# Designing an antibody against a Nocardioides DUF6752 protein

The target is a DUF6752 domain-containing protein from Nocardioides, and the sequence here may be just one domain of it. The binding site is a helical surface that mixes charged, polar and hydrophobic side chains.

Target sequence: MIEDDEAPGRVRTVADKLSAVSPLALKRRIAVLEEEVQECRQTSLRVAELTDLVTELLVPLVRGDNAEALEILDRYHQSL

The starting antibody Fv: VH: EVQLVESGGGLVKPGGSLRLSCAASGFLFELHWMSWVRQTPEKRLEWVATIDKGGDETYFPDSVQGRFTISRDNAKNSLYLQMNSLRAEDTAVYYCARPPASELLGGIRSWGQGTTVTVSS VL: DIVMTQTPLSLSVTPGQPASISCKSSQSLLHSNGYNYLNWYLQKPGQSPQLLIYLASNRASGVPDRFSGSGSGTDFTLKISRVEAEDVGVYYCLQDVEYPWTFGGGTKVEIK

The two are predicted to dock like this:
Amino acid sequence: MIEDDEAPGRVRTVADKLSAVSPLALKRRIAVLEEEVQECRQTSLRVAELTDLVTELLVPLVRGDNAEALEILDRYHQSL
Amino acid sequence: EVQLVESGGGLVKPGGSLRLSCAASGFLFELHWMSWVRQTPEKRLEWVATIDKGGDETYFPDSVQGRFTISRDNAKNSLYLQMNSLRAEDTAVYYCARPPASELLGGIRSWGQGTTVTVSS
Amino acid sequence: DIVMTQTPLSLSVTPGQPASISCKSSQSLLHSNGYNYLNWYLQKPGQSPQLLIYLASNRASGVPDRFSGSGSGTDFTLKISRVEAEDVGVYYCLQDVEYPWTFGGGTKVEIK
């Protein structure tokens, strides 16, 4: 904490800079961050779903059963 | 194709024991937690047990805690449920259940066909 | 234990009409990771349950887009935009946010 050196009328801490931002600008920044968090969550879901796909797909691939592998891929593709 | 095939169900008297098996195929069994879920004659679904990938951690509801044991053999792609001190309320169809590989995802992704356990005098 | 309450207990629907099923939990299903751990299953006559919806609103692989899930916290809804003959059976919700995992009592959907 560096509050002891602060004087009136100057740019102070990061907290003071954030409090000087307009309420409308803060609302816009929050909305952008919320959208970006949602995009990250969707990406995480797709990675997790891909993990499930891989655990099913590797079995026919190791066996050389291309027909079964293609059926698994088609099912997942159609559900996306 | 994912397959979960249960076996070992039957008629047993109260206080008896029964061991259920589930043969798994079509996925990398060792990468999945596995579960048992039962369906009562009244068609209610009840979670019964869950086991982690390595068989080290197990989870049960109070209704079966201390009476049921869940285990797995990753070399044989097999899941087991040992049921002891059986009661009439344990009468149900028992399903082998496969949760997703990623713990981020919820739900049960695959269910077996079920094996019927009847506990009756 | 989290109590899961489904309504209605049964539902008769004219083919092609929408259907809606409610699932309410006694505690929030919202995990600290931002997801609601509420799942929907359909058990068709003579079959094992099958996953329809996970994490409240995500359709499982192979599930038609006429099925949709919504809700957050304690109130969740499964909607079928146009009921077809193959949609008959018993629908269940499941919470797996915490042990013990608990199911709703089921909603029987039939064609009238």

All structures and binding effects here are predictions from modelled interfaces, not measurements. Antibody residues carry H: or L: for the heavy or light chain, and target residues have no prefix. Numbering is sequential along each chain.

At the start, the heavy-chain loop CDR-H1 lies against Thr55 and Glu56, CDR-H3 runs from Ser44 to Glu56, and the light chain meets Arg41 and Glu49. Each mutant is made from, and compared with, the parent, meaning the best design so far.

## The heavy-chain loops and the light-chain flank

Problem: What happens when H:Leu28 to Lys in CDR-H1 is combined with L:Ser61 to Asp in CDR-L2?

Solution: The result is a predicted loss. In the parent, H:Leu28 rests on Thr55 and shares a backbone-to-backbone hydrogen bond with it, while L:Ser61 grazes Arg75, Tyr76 and Ser79. The mutant cannot be placed reliably on the target, so neither new charge can be singled out.

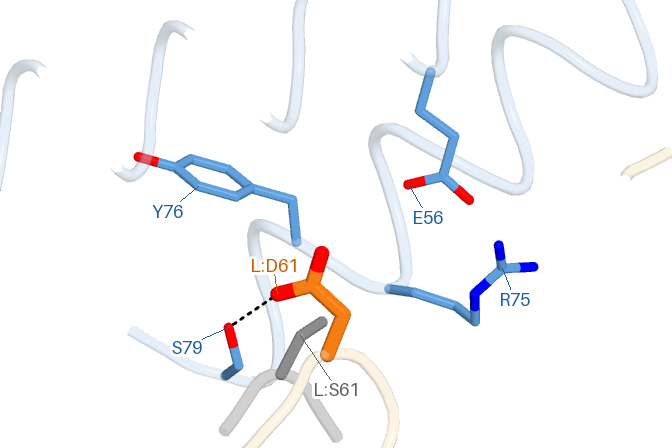
L:Ser61 to Asp near Glu56, Arg75, Tyr76 and Ser79, with the old side chain gray, the new one orange and target residues blue. Dashes in these pictures mark polar contacts in a single prediction; the text counts only contacts that most of the models share.

Problem: How does H:Ser102 to Lys, in CDR-H3, fare?

Solution: Predicted binding is about level. Serine touches Ala48, and the longer lysine reaches Thr51 as well, but its charge finds no partner.

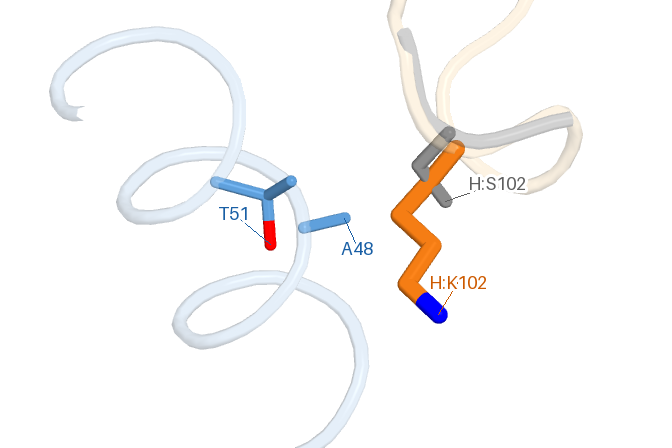
H:Ser102 to Lys beside Ala48 and Thr51.

Problem: What does H:Ala101 to Leu do one position earlier?

Solution: It brings neither a predicted gain nor a loss. The backbone hydrogen bond to Asp52 survives, and leucine adds contact with Thr51. Elsewhere L:Leu55 meets Leu45 while H:Leu31 leaves Thr55, so the changes may cancel.

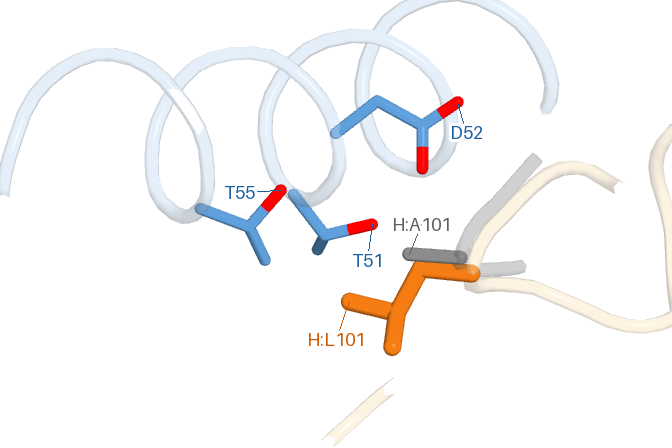
H:Ala101 to Leu with Thr51, Asp52 and Thr55.

Problem: What follows from L:Tyr54 to Asn in the framework?

Solution: The prediction hardly moves. Tyrosine lies against Glu49 and hydrogen-bonds to it, whereas the shorter asparagine holds no lasting target contact. H:Arg109 forms a salt bridge to Glu49 and L:Ser61 settles on Tyr76, which may compensate.

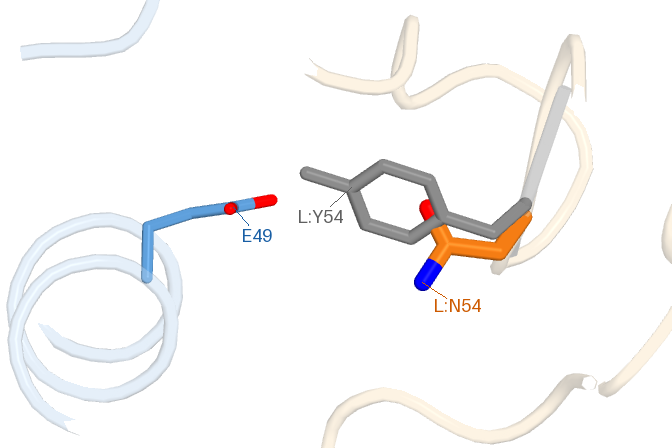
L:Tyr54 to Asn near Glu49.

## CDR-L1 at Arg41, and the heavy-chain loops

Problem: How do H:Leu28 to Ile and L:Gly34 to Phe, in CDR-L1, perform together?

Solution: They match the parent in predicted binding. Isoleucine keeps both the backbone bond and the packing at Thr55, and also reaches Leu58. Phenylalanine lies against Arg41, which glycine only brushes. More contact is not automatically an advantage.

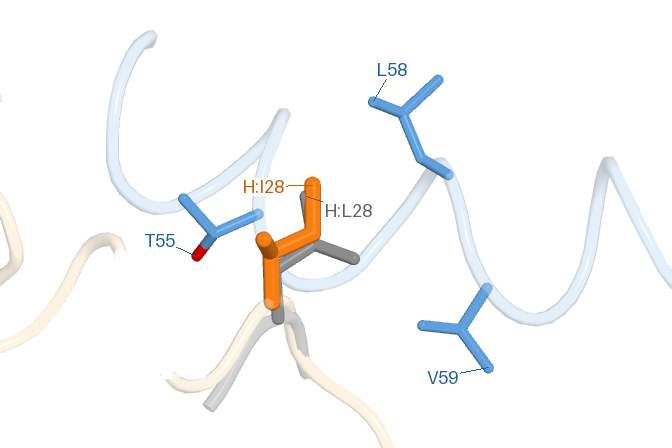
H:Leu28 to Ile with Thr55, Leu58 and Val59.

Problem: What about H:Arg109 to Tyr, in CDR-H3, with L:Gly34 to Ile?

Solution: A large predicted loss follows. The original residues only skim Asp52 and Arg41, respectively, and the mutant has no dependable modelled position. Removing a positive charge near an acidic surface could be responsible, as could forcing a branched residue into a glycine's place.

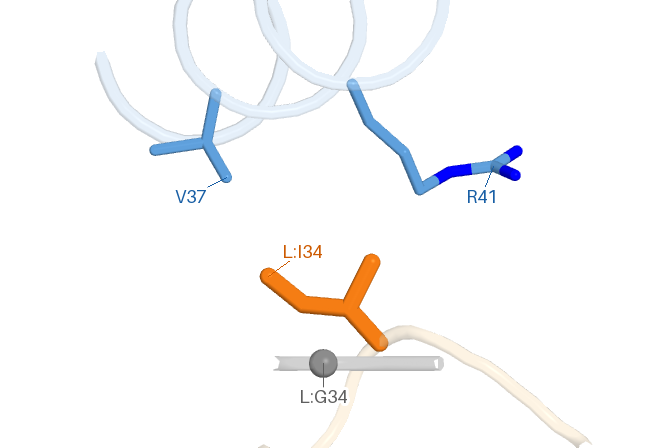
L:Gly34 to Ile near Val37 and Arg41.

Problem: What does L:Gly34 to Trp do alone?

Solution: Predicted binding stays much the same. Like phenylalanine, tryptophan turns a glancing contact with Arg41 into real packing. There is evidently room for a ring here, so bulk at this position seems unlikely to explain the previous loss.

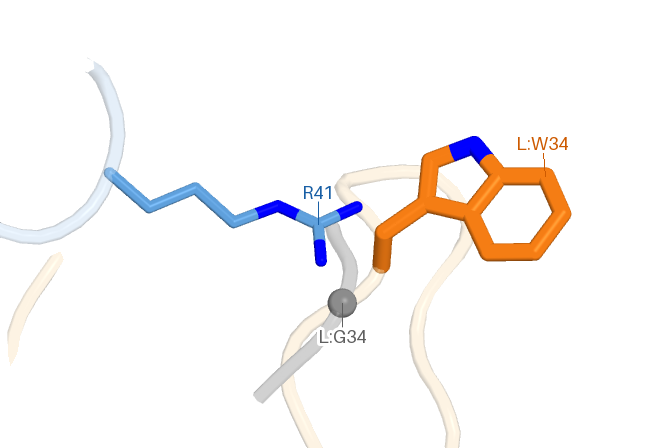
L:Gly34 to Trp beside Arg41.

Problem: What comes of H:Pro99 to Leu in CDR-H3 plus L:Tyr35 to Phe in CDR-L1?

Solution: This is a predicted gain, and the mutant becomes the parent. Neither residue at H:99 has a persistent target contact. At L:35, removing the hydroxyl sacrifices a hydrogen bond to the Arg41 backbone, but the ring stays on Arg41 and adds Leu45, a natural hydrophobic partner. That packing may help, or replacing proline may relax CDR-H3; the pair does not separate these effects.

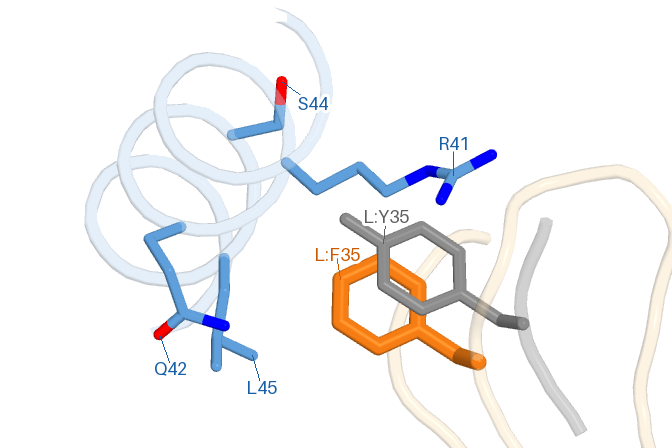
L:Tyr35 to Phe with Arg41, Gln42, Ser44 and Leu45.

## CDR-H1 around Thr55 and Glu56

Problem: What is the effect of H:Gly26 to Met?

Solution: No appreciable change is predicted. Glycine sits at the fringe of Glu56 and Val59, while methionine lies against Val59 and Arg63. Contact at this edge may bury too little to matter.

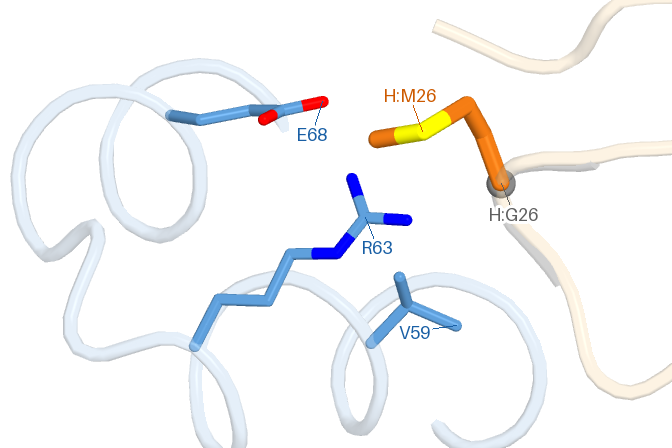
H:Gly26 to Met near Val59, Arg63 and Glu68.

Problem: How does the interface respond to H:His32 to Phe?

Solution: It suffers a predicted loss. Both rings rest against Thr55, but only histidine can hydrogen-bond to it. H:Leu28 also loses its backbone bond to Thr55, and H:Val2 and H:Phe27 leave Glu56. New contacts from H:Leu28 to Val59, H:Ala101 to Thr55 and H:Leu104 to Leu45 do not make up the difference. The histidine's bond probably helps hold this region in register.

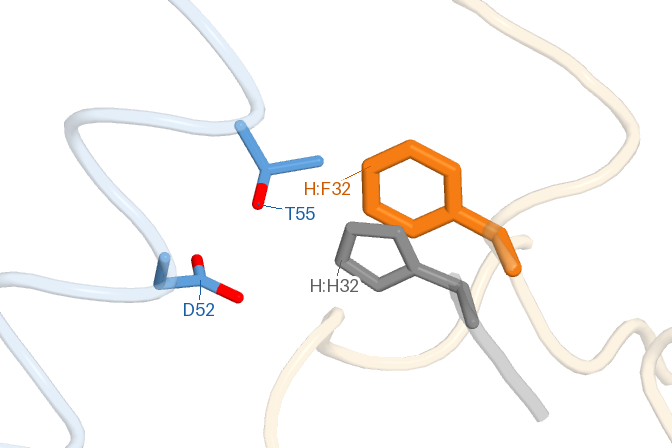
H:His32 to Phe with Asp52 and Thr55.

Problem: Where does H:Phe27 to Tyr leave the design?

Solution: It stays about even in predicted binding. Either ring lies against Glu56, and the added hydroxyl makes no new bond to the target.

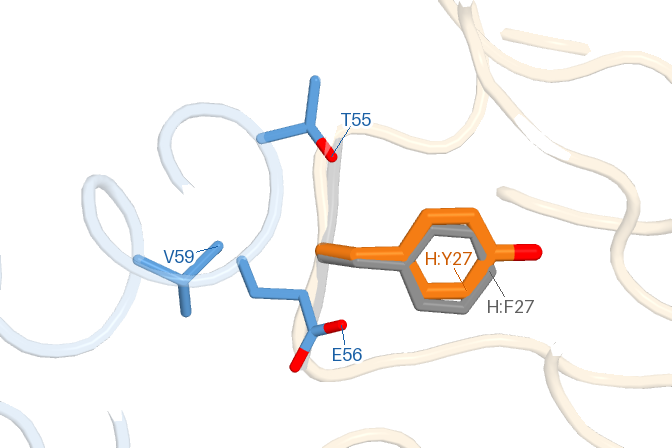
H:Phe27 to Tyr with Thr55, Glu56 and Val59.

## CDR-H3 and the neighbouring loops

Problem: What if H:Pro100 to His, in CDR-H3, accompanies L:Phe35 to Tyr?

Solution: The predicted outcome is a draw. Histidine packs and hydrogen-bonds at Asp52, which proline only grazes. Tyrosine restores the bond to the Arg41 backbone and retains contact with Arg41 and Leu45, so phenylalanine is not the only way to cover them.

Elsewhere, H:Ala101 gains Thr51 and L:Ser61 gains Tyr76. However, H:Leu104 leaves Ala48, H:Leu105 leaves Glu49, and L:Asn33 loses a bond from its backbone to Arg41. These exchanges may offset the new hydrogen bonds.

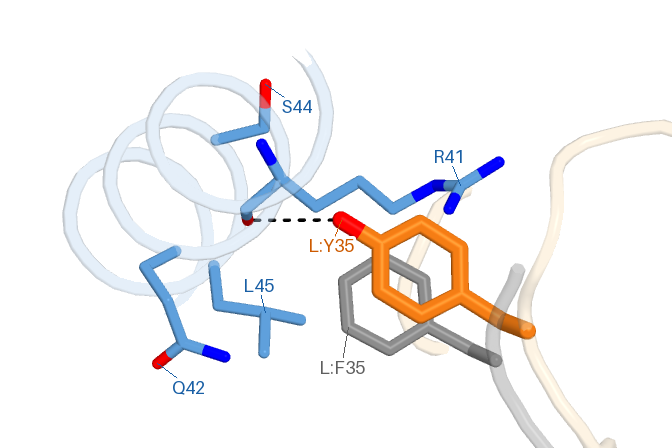
L:Phe35 to Tyr with Arg41, Gln42, Ser44 and Leu45.

Problem: How does H:Ser102 to Lys fare alongside L:Ala60 to Phe in CDR-L2?

Solution: The pair delivers a predicted gain and is carried forward. Lysine again extends from Ala48 to Thr51, while phenylalanine, like alanine, merely brushes Ser79. H:Leu104 shifts from Ala48 to Leu45, and L:Ser61 loses a hydrogen bond to the Arg75 backbone. Lysine alone was neutral in an earlier parent, hinting that phenylalanine or the combination matters, but the contacts offer no clear explanation.

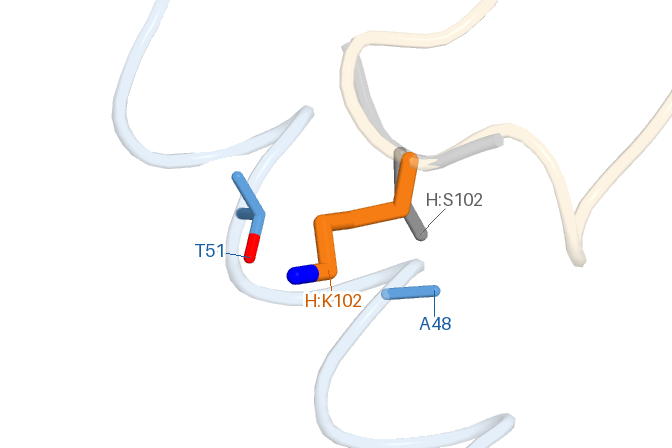
H:Ser102 to Lys beside Ala48 and Thr51.

Problem: What does the charge reversal H:Glu103 to Lys do in CDR-H3?

Solution: Predicted binding is essentially unchanged. Neither side chain stays in contact with the target, so this charge is probably too remote to count for much.

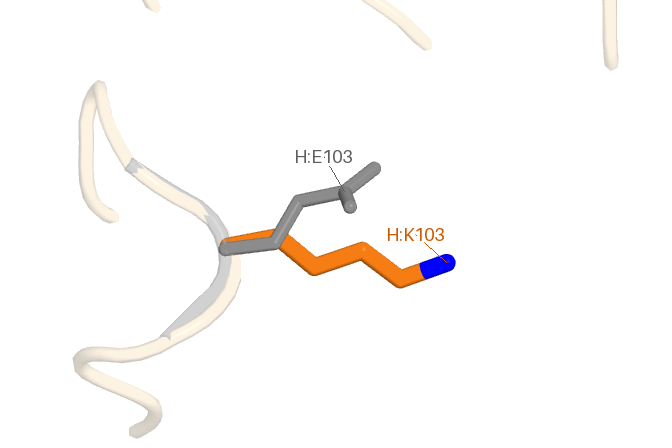
H:Glu103 to Lys, with no target residue close enough to be drawn.

Problem: What results from L:Asn58 to Gln in CDR-L2?

Solution: The mutant ties with the parent in predicted binding. Asparagine skims Leu45, Arg46 and Glu49, and the longer glutamine settles on Leu45. H:Leu104 loses its own Leu45 contact, so one partner may simply replace another.

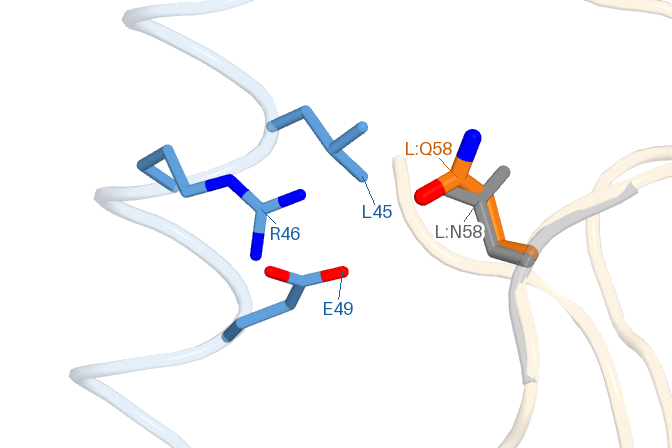
L:Asn58 to Gln near Leu45, Arg46 and Glu49.

Problem: How does H:Pro100 to Tyr compare?

Solution: It gives a predicted gain and becomes the new parent. Tyrosine touches Asp52 as lightly as proline does, but H:Leu105 now rests on that residue too. The benefit may be indirect, through a change in how CDR-H3 sits. Histidine here brought no net gain, though it came with a second mutation in an earlier parent.

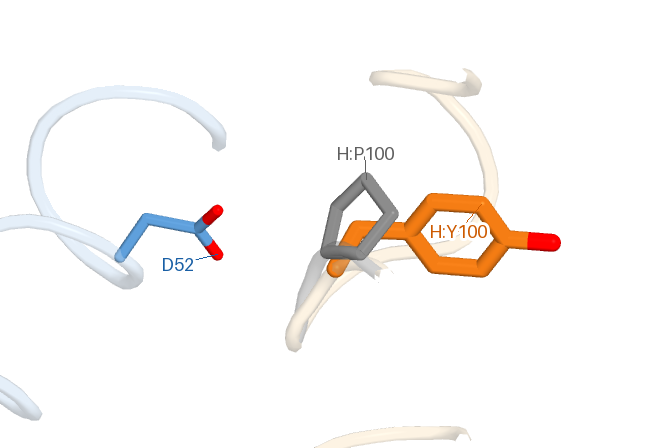
H:Pro100 to Tyr near Asp52.

Problem: What happens with H:Leu28 to Ser and H:Arg109 to Lys together?

Solution: A loss is predicted. Serine gives up leucine's packing and backbone bond at Thr55, and only brushes Leu58 and Val59. Lysine keeps the salt bridge to Asp52 that arginine makes in this parent, and adds packing and a salt bridge at Glu56. H:Tyr100 also closes on Asp52.

Yet H:His32 loses its bond to Thr55, and H:Val2 and H:Phe27 leave Glu56. The resemblance to the H:His32 to Phe mutant suggests that a displaced CDR-H1 is the cost, although neither mutation is tested alone.

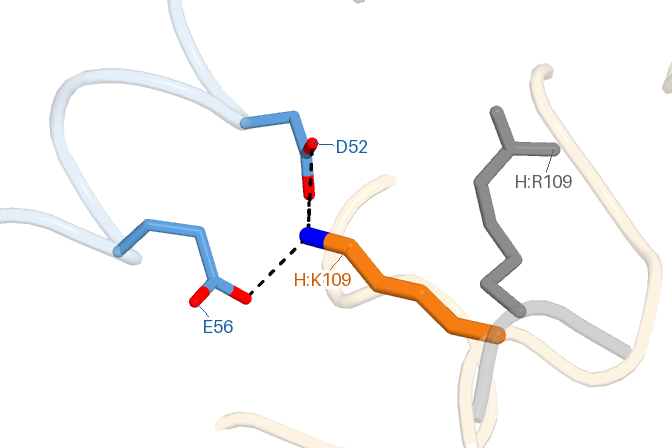
H:Arg109 to Lys with Asp52 and Glu56.

## The whole interface

The best design carries H:Pro99 to Leu, H:Pro100 to Tyr, H:Ser102 to Lys, L:Tyr35 to Phe and L:Ala60 to Phe. It shows a large predicted gain over the start, with moderate confidence in the modelled interface.

Final sequence: VH: EVQLVESGGGLVKPGGSLRLSCAASGFLFELHWMSWVRQTPEKRLEWVATIDKGGDETYFPDSVQGRFTISRDNAKNSLYLQMNSLRAEDTAVYYCARLYAKELLGGIRSWGQGTTVTVSS VL: DIVMTQTPLSLSVTPGQPASISCKSSQSLLHSNGFNYLNWYLQKPGQSPQLLIYLASNRFSGVPDRFSGSGSGTDFTLKISRVEAEDVGVYYCLQDVEYPWTFGGGTKVEIK

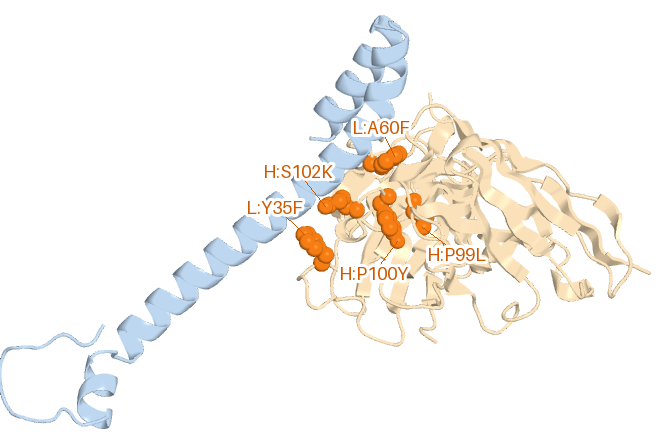
The final complex, with the target pale blue, the binder pale orange and side chains that differ from the start as orange spheres.

The predictions favor a binder that holds Thr55 with a hydrogen-bonding side chain at H:32 and an aliphatic residue, leucine or isoleucine, at H:28, with that residue's backbone bond intact. Beside them, Glu56 takes an aromatic ring at H:27, packing from H:Val2 and a salt bridge from H:Arg98.

Along the helix, the favored design meets Asp52 with the H:101 backbone and the positive charge of H:Arg109. It covers the stretch from Ser44 to Asp52 with H:Leu104, H:Leu105 and H:Lys102, and lays an aromatic ring at L:35 across Arg41 and Leu45. Tyrosine is preferred to proline at H:100, while H:Leu99 and L:Phe60 are supported only as members of pairs.

The predictions argue against a nonpolar ring at H:32 and, less firmly because the mutations came in pairs, against polar or charged residues at H:28 and replacing H:Arg109. Extra bulk at H:26 or L:34 earns little, and no added contact looks worth loosening the hold on Thr55 and Glu56.